# Side-chain swaps in a minibinder against a fungal decarboxylase domain

The starting design was a 63-residue minibinder that laid its second and third helices against a fungal oxo-4-hydroxy-4-carboxy-5-ureidoimidazoline decarboxylase domain-containing protein.

Target: MASLPPISSLPSLDTEERARVLDTLFEPCRQLHTLSVSLLREKTFSAYDELINAVGNQLRGLFESDLESDAKWLDSILSAHPRLGEKKVDSEQSRKEQAQLNQGDPNEAEKLAELNRKYEETFPGLRYVVFVNGRSRPVIMQDMQRRIERGDLRQEKLDAIQAMCDIASDRAKKLGG

Starting design: MSEAEFARYLRERHPDLFELLMEELERGGNLSPEERREIFSEVFADVVFLDRRARRAERRRRQ

Here is the predicted structure of the unmutated complex.
């Protein structure tokens, strides 16, 4: 079972322990470790939301960059999350978060898979990332459709960064951070 | 640059990356020379990424 250490202990953790904190809050991702693991040692945070915001600012920094390598780094981090409705999910936190969506009608599961495909056709290299927050499958699917119709790649990346931070914040709250 | 030289450079300049590298090498156990080179190549790309970001940050501070 995953857990979070007290926020005040982060600077004293070894590198592996800090990397596991990132994996718990976000998702296992080498590019995220490289980007953020030193931040957890070098800066003192008073709460997990402060740490999450600092990581979010690093991601927005990559988004604002004109370097192709920064864009590729960001894309790798954004694509680490499983697709919505995916049956095989590696992360325990992701499995819990998607459990409600996976209990639905098989016909709606097929519709969701089709929306994932359409989303990824509209936004090559991205996956739809959303903080579900207990919302129903129809509500989430309406959001997916609206964002596909909007067709704004830059806004999608910003929305994905914010969703990652919102998910991380919810995980921190539920794990007692 | 040899793997040993790169590892020493990494320990000095990017200690967290050094520890992640050592962990990956230990977890791999009996790595082939090719598998070992792939790991070092990935970490080298990570160093290039971080150094580029550091140089950009320094340039902005001087402006």
């Amino acid at each position: 079972m995953a857990s979070l250490p007290p926020i005040s202990s982060l600077p004293s953790l070894d590198t592996e322990e800090r990397a596991r904190v990132l994996d718990t809050l976000f998702e296992p991702c080498r590019q995220l470790h490289t980007l953020s693991v030193s931040l957890l040692r070098e800066k003192t945070f008073s709460a997990y939301d402060e740490l999450i915001n600092a990581v979010g600012n690093q991601l927005r920094g990559l988004f604002e960059s004109d370097l192709e390598s920064d864009a590729k780094w960001l894309d790798s981090i954004l694509s680490a999350h499983p697709r919505l409705g995916e049956k095989k999910v590696d992360s325990e936190q992701s499995r819990k978060e998607q459990a409600q969506l996976n209990q639905g009608d098989p016909n709606e599961a097929e519709k969701l898979a089709e929306l994932n495909r359409k989303y990824e056709e509209t936004f090559p290299g991205l996956r739809y990332v959303v903080f579900v927050n207990g919302r129903s499958r129809p509500v989430i699917m309406q959001d997916m459709q609206r964002r596909i119709e909007r067709g704004d790649l830059r806004q999608e990346k910003l929305d994905a960064i914010q969703a990652m931070c919102d998910i991380a914040s919810d995980r921190a709250k539920k794990l007692g951070g | 640059m040899s793997e040993a030289e790169f590892a020493r450079y990494l320990r000095e300049r990017h200690p967290d990356l050094f520890e992640l590298l050592m962990e990956e090498l230990e977890r791999g156990g009996n790595l082939s020379p090719e598998e070992r080179r792939e790991i070092f190549s990935e970490v080298f790309a990570d160093v290039v990424f971080l150094d580029r970001r550091a140089r950009r940050a320094e340039r902005r501070r001087r402006q």

All structures were predicted, and every binding outcome was computed from them rather than measured.

On binder helix 2, D16 formed salt bridges with target R18 and R41, hydrogen-bonded to T15 and S38, and touched V37. Binder L17 met target T34, E19 and L20 rested on target T15, and E23 lay beside target E16.

On helix 3, binder D46 and L50 flanked target T34, while F49 sat among target L35, L62, D70 and W73. Binder R53 also touched L35, and R52 and R56 reached the target loop around L67. Each mutant was compared with its parent, the best design up to that point, and all swaps were in the binder.

## D16→Q + L50→S + R52→Y + R56→W

This mutant was a far poorer predicted binder and could not be placed reliably on the target. It removed the charges that had paired with target R18, R41 and D66, along with the leucine against target T34 and the arginine bonded to target S69. The effects of the individual swaps could not be separated.

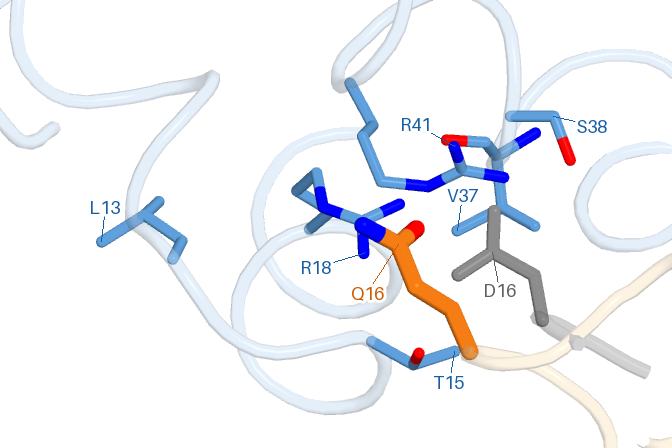
D16→Q laid onto the parent's pose, with the old side chain in gray, the new one in orange, and target residues including T15, R18 and R41 in blue. Throughout, dashed lines are the polar contacts of just the one model drawn; only those that persist from model to model count as bonds in the text.

## E23→Y

E23→Y left predicted binding about the same. Tyrosine still leaned on target E16 and removed a close approach of like charges, but that relief apparently counted for little. The swap was not kept.

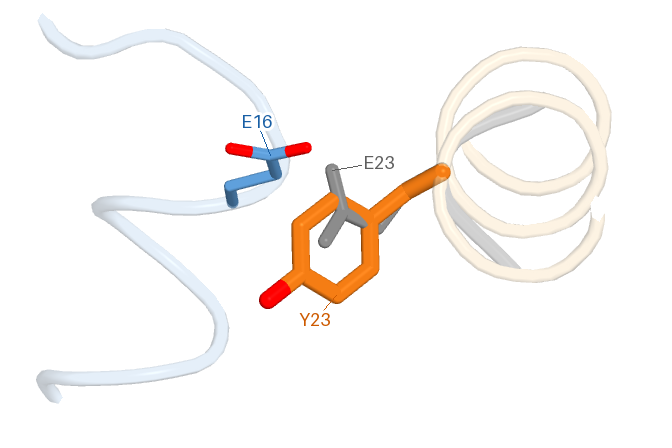
E23→Y beside target E16.

## P15→A + L20→F + D46→T + R56→L

With these swaps the modelled interface deteriorated sharply, leaving no dependable pose. Binder P15 had only grazed target R41, whereas D46 and R56 had formed salt bridges with target R30 and D66. Losing those charges, enlarging L20 beside target T15 or replacing the proline could each have contributed.

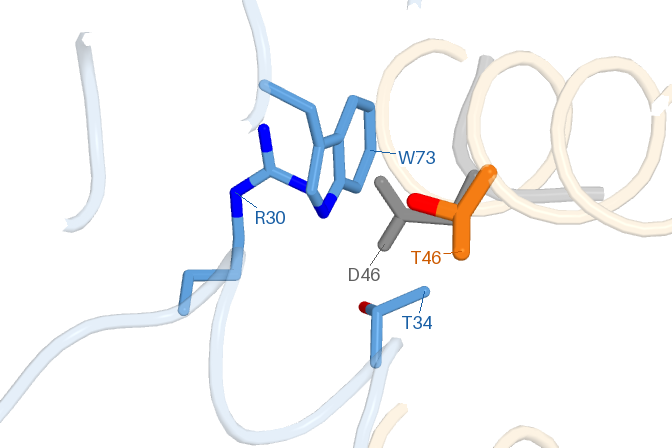
D46→T laid onto the parent's pose near target R30, T34 and W73.

## F49→K

F49→K was expected to hurt greatly, and no trustworthy binding mode emerged. The phenylalanine had occupied a largely nonpolar patch formed by target L35, L62 and W73, with D70 alongside. A flexible, charged lysine probably could not replace the ring's packing, even with an aspartate nearby.

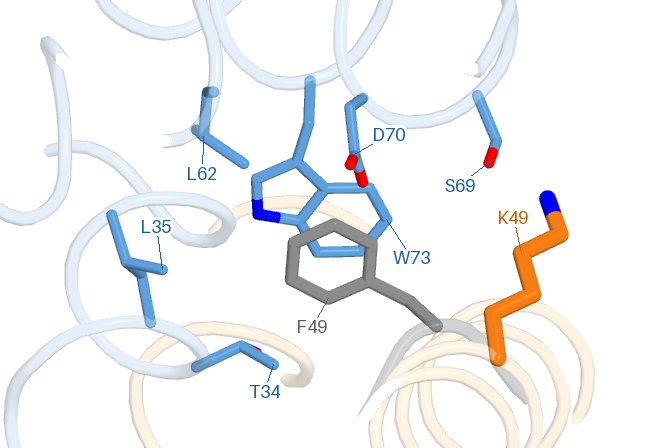
F49→K laid onto the parent's pose among target L35, L62, D70 and W73.

## D46→S

The D46→S mutant was a better predicted binder and became the parent. Serine gave up the salt bridge to target R30 but kept the hydrogen bond to T34 and the packing against T34 and W73. Target R30 instead paired with binder E24 and contacted binder E42.

Elsewhere, binder F49 gained contact with target T34, while D16 lost its hydrogen bond to target S38. The small hydroxyl side chain may have satisfied T34 while freeing R30 for other partners.

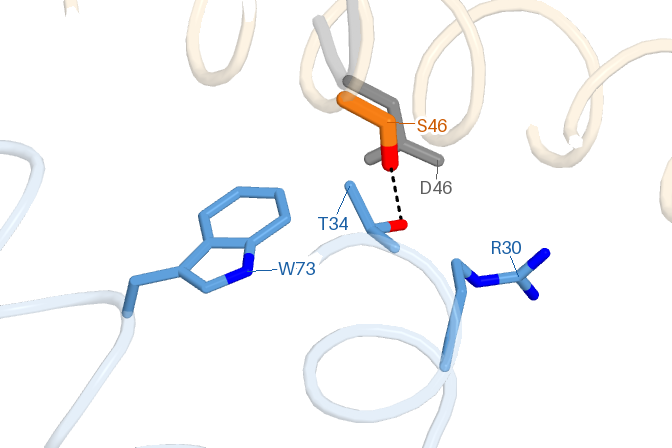
D46→S with target R30, T34 and W73.

## R56→H

R56→H made little difference to the modelled interface and was not adopted. Histidine replaced the salt bridge to target D66 with a hydrogen bond and stayed against L67, suggesting that a full charge was dispensable. Binder R53 gained contact with target D70, and R52 lost its bond to target S69.

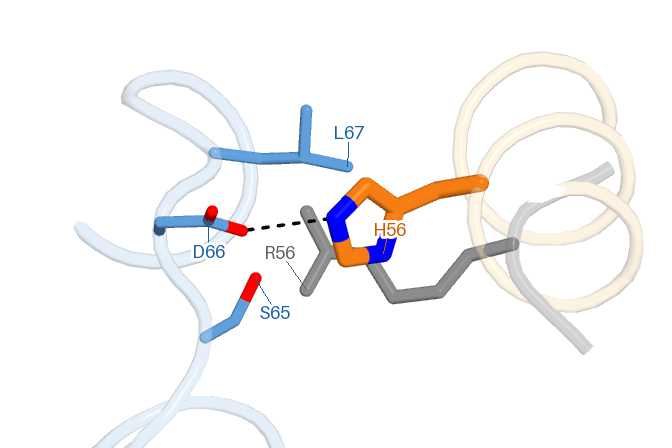
R56→H beside target S65, D66 and L67.

## L20→Y

Predicted binding was much poorer with L20→Y, and the binder's placement became uncertain. Leucine had rested against target T15. A larger, more rigid ring may not have fitted there, a reading consistent with the earlier mutant that contained L20→F.

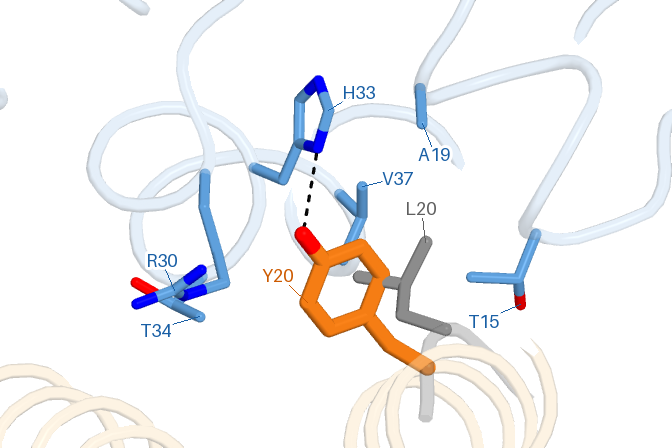
L20→Y with target T15, A19, H33, T34 and V37.

## D16→T + E19→Q + F49→H + R56→K

Together these swaps were expected to hurt severely, and the complex could not be modelled with confidence. Threonine removed the charge facing target R18 and R41, and histidine put a smaller, more polar ring at the nonpolar patch. Either was a plausible cause, although the changes beside target T15 and D66 were not excluded.

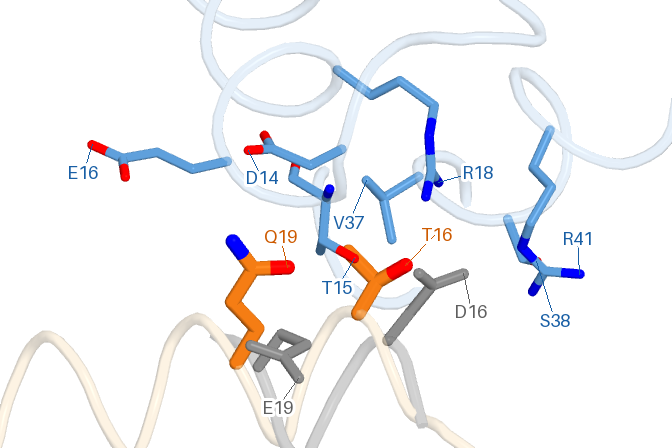
D16→T + E19→Q laid onto the parent's pose near target T15, R18 and R41.

## R56→K

On its own, R56→K was about as good a predicted binder as the parent, which was retained. Lysine preserved the salt bridge to target D66 and the contact with L67. An added hydrogen bond to target S65 brought no evident benefit.

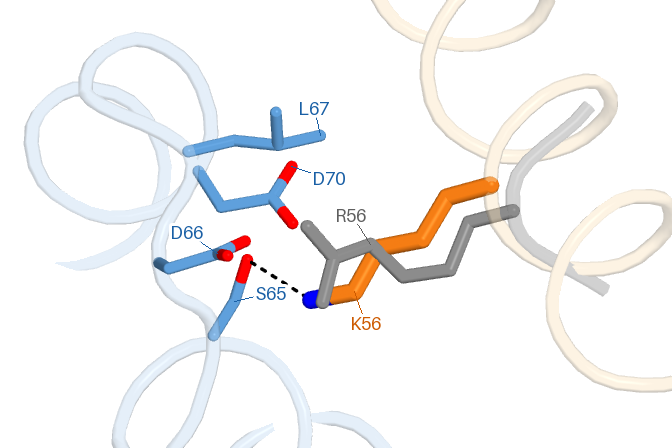
R56→K with target S65, D66, L67 and D70.

## A45→E

A45→E was expected neither to help nor to hurt, and was set aside. Both side chains only brushed target W73, so the position probably lay too far out for the new charge to matter.

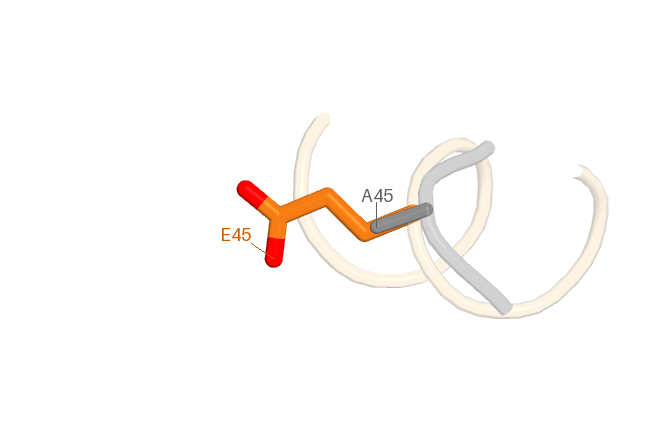
A45→E, with no target residue close enough to be drawn.

## D16→E + L17→N + E23→K + E42→D

The modelled interface deteriorated greatly in this mutant, which found no convincing pose. The acid facing target R18 and R41 grew longer, and the acid paired with target R30 grew shorter. The leucine on target T34 became polar, and the charge beside target E16 was reversed. Altered salt-bridge geometry or lost packing may have been responsible, but no swap was isolated.

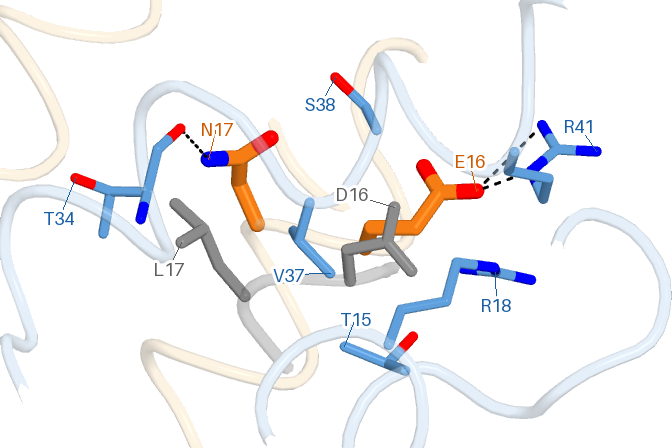
D16→E + L17→N near target T15, R18, T34 and R41.

## F49→L

F49→L gave a far poorer predicted binder. Leucine still touched target L35 and L62 but no longer reached T34, D70 or W73. The pose shifted, and binder E42, L50 and R52 lost interactions, which new ones at D16 and L20 did not offset. Hydrophobicity alone thus seemed insufficient without the breadth of the phenyl ring.

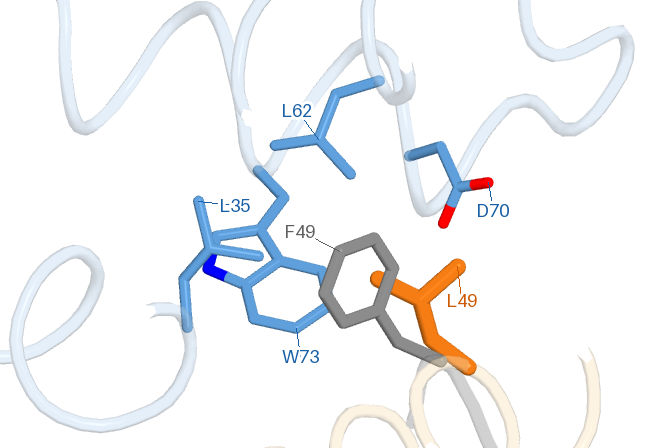
F49→L with target L35, L62, D70 and W73, the old binder laid onto the new pose.

## D16→L

D16→L was expected to hurt badly and yielded no reliable placement. Leucine resembles aspartate in shape, but its side chain can neither hydrogen-bond to target T15 nor pair with R18 and R41. This pointed to polar interactions as the main contribution of D16.

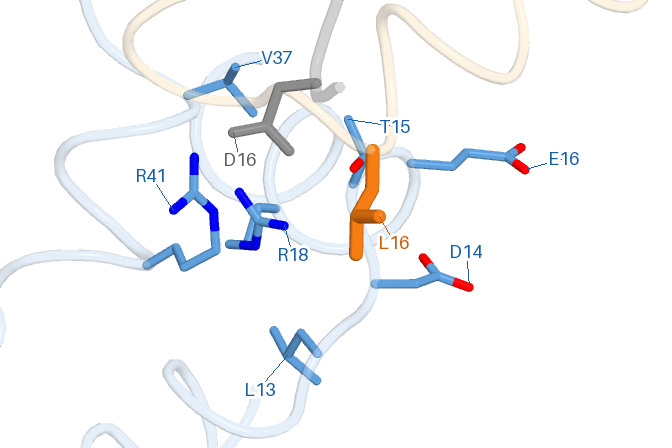
D16→L laid onto the parent's pose near target T15, R18, V37 and R41.

## D16→H

With D16→H, the modelled interface deteriorated markedly. Histidine kept only the contact with target V37, leaving R18 and R41 without their acidic partner. Binder E19 took up a hydrogen bond to target T15, while R52 lost its bond to target S69. The missing salt bridges were the likeliest cause.

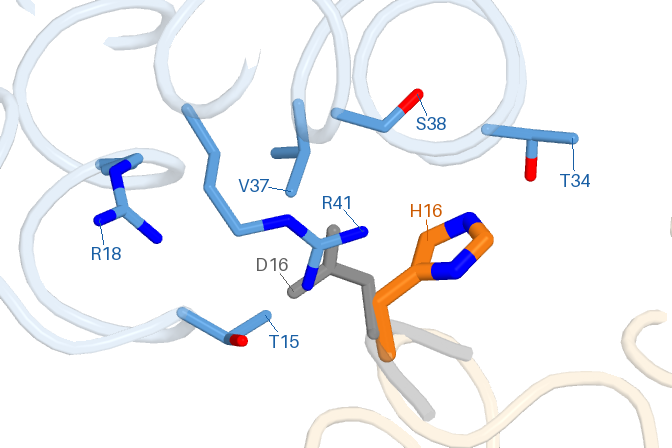
D16→H with target T15, R18, V37 and R41.

## E23→A + E42→P + R52→A + R56→K

The modelled interface improved with this combination, which became the parent. Alanine at position 23 removed the like charge beside target E16, which gained a salt bridge with binder R27 and contact with binder L20. Proline stayed against target R30 without the former salt bridge.

Alanine at position 52 largely withdrew from target L67 and S69. Binder K56 held target D66 and L67 and added a hydrogen bond to S65, while binder R53 gained packing against target D70. Better charge pairing around E16 may have helped, but E23→Y and R56→K had each been neutral alone, so no single swap could be credited.

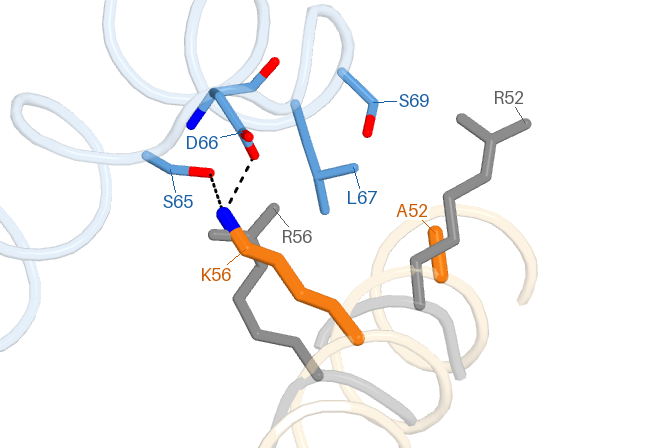
R56→K + R52→A beside target S65, D66, L67 and S69.

## P42→A

P42→A left predicted binding essentially unchanged and was not carried forward. Alanine touched target R30 as proline had, with minor packing changes elsewhere, so the proline ring did not appear necessary.

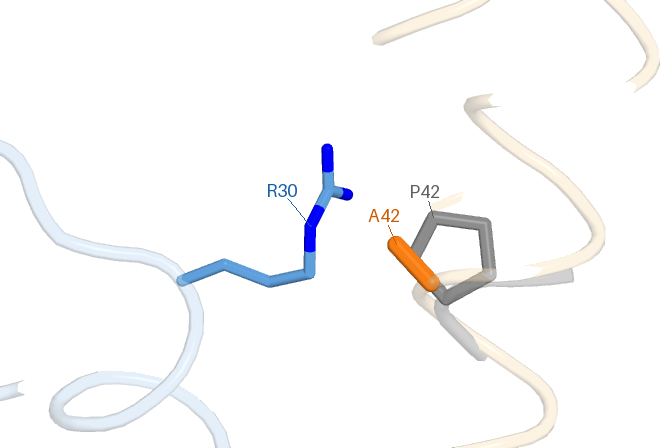
P42→A beside target R30.

## E23→A + E42→P + D46→S + R52→A + R56→K

The best design overall carried these five swaps. It was a far better predicted binder than the starting design, and its interface was modelled with confidence.

Final design: MSEAEFARYLRERHPDLFELLMAELERGGNLSPEERREIFSPVFASVVFLDARARKAERRRRQ

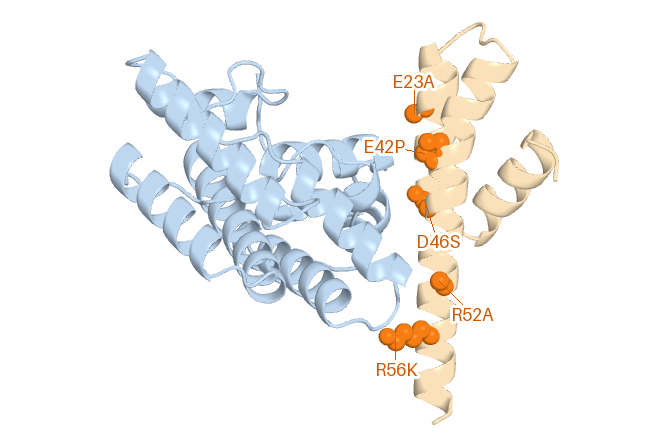
The whole final complex, with the target in pale blue, the binder in pale orange and side chains that differ from the start as orange spheres.

## What the predictions favored

The predictions favored a binder anchored by aspartate at position 16, facing target R18 and R41, and phenylalanine at 49, spanning target L35, L62 and W73. They also favored leucine over tyrosine at 20, and serine over aspartate at 46, where a hydroxyl bonded to target T34. In the best model, binder E24, R27, R53 and K56 paired with target R30, E16, D70 and D66, respectively.

Binder positions 23, 42, 45 and 52 tolerated some change, and position 56 accepted arginine, lysine or histidine, each able to engage target D66. The changes to avoid, by these predictions, were removing the acid at 16, placing a bulky aromatic at 20, and replacing the ring at 49 with a smaller or charged side chain.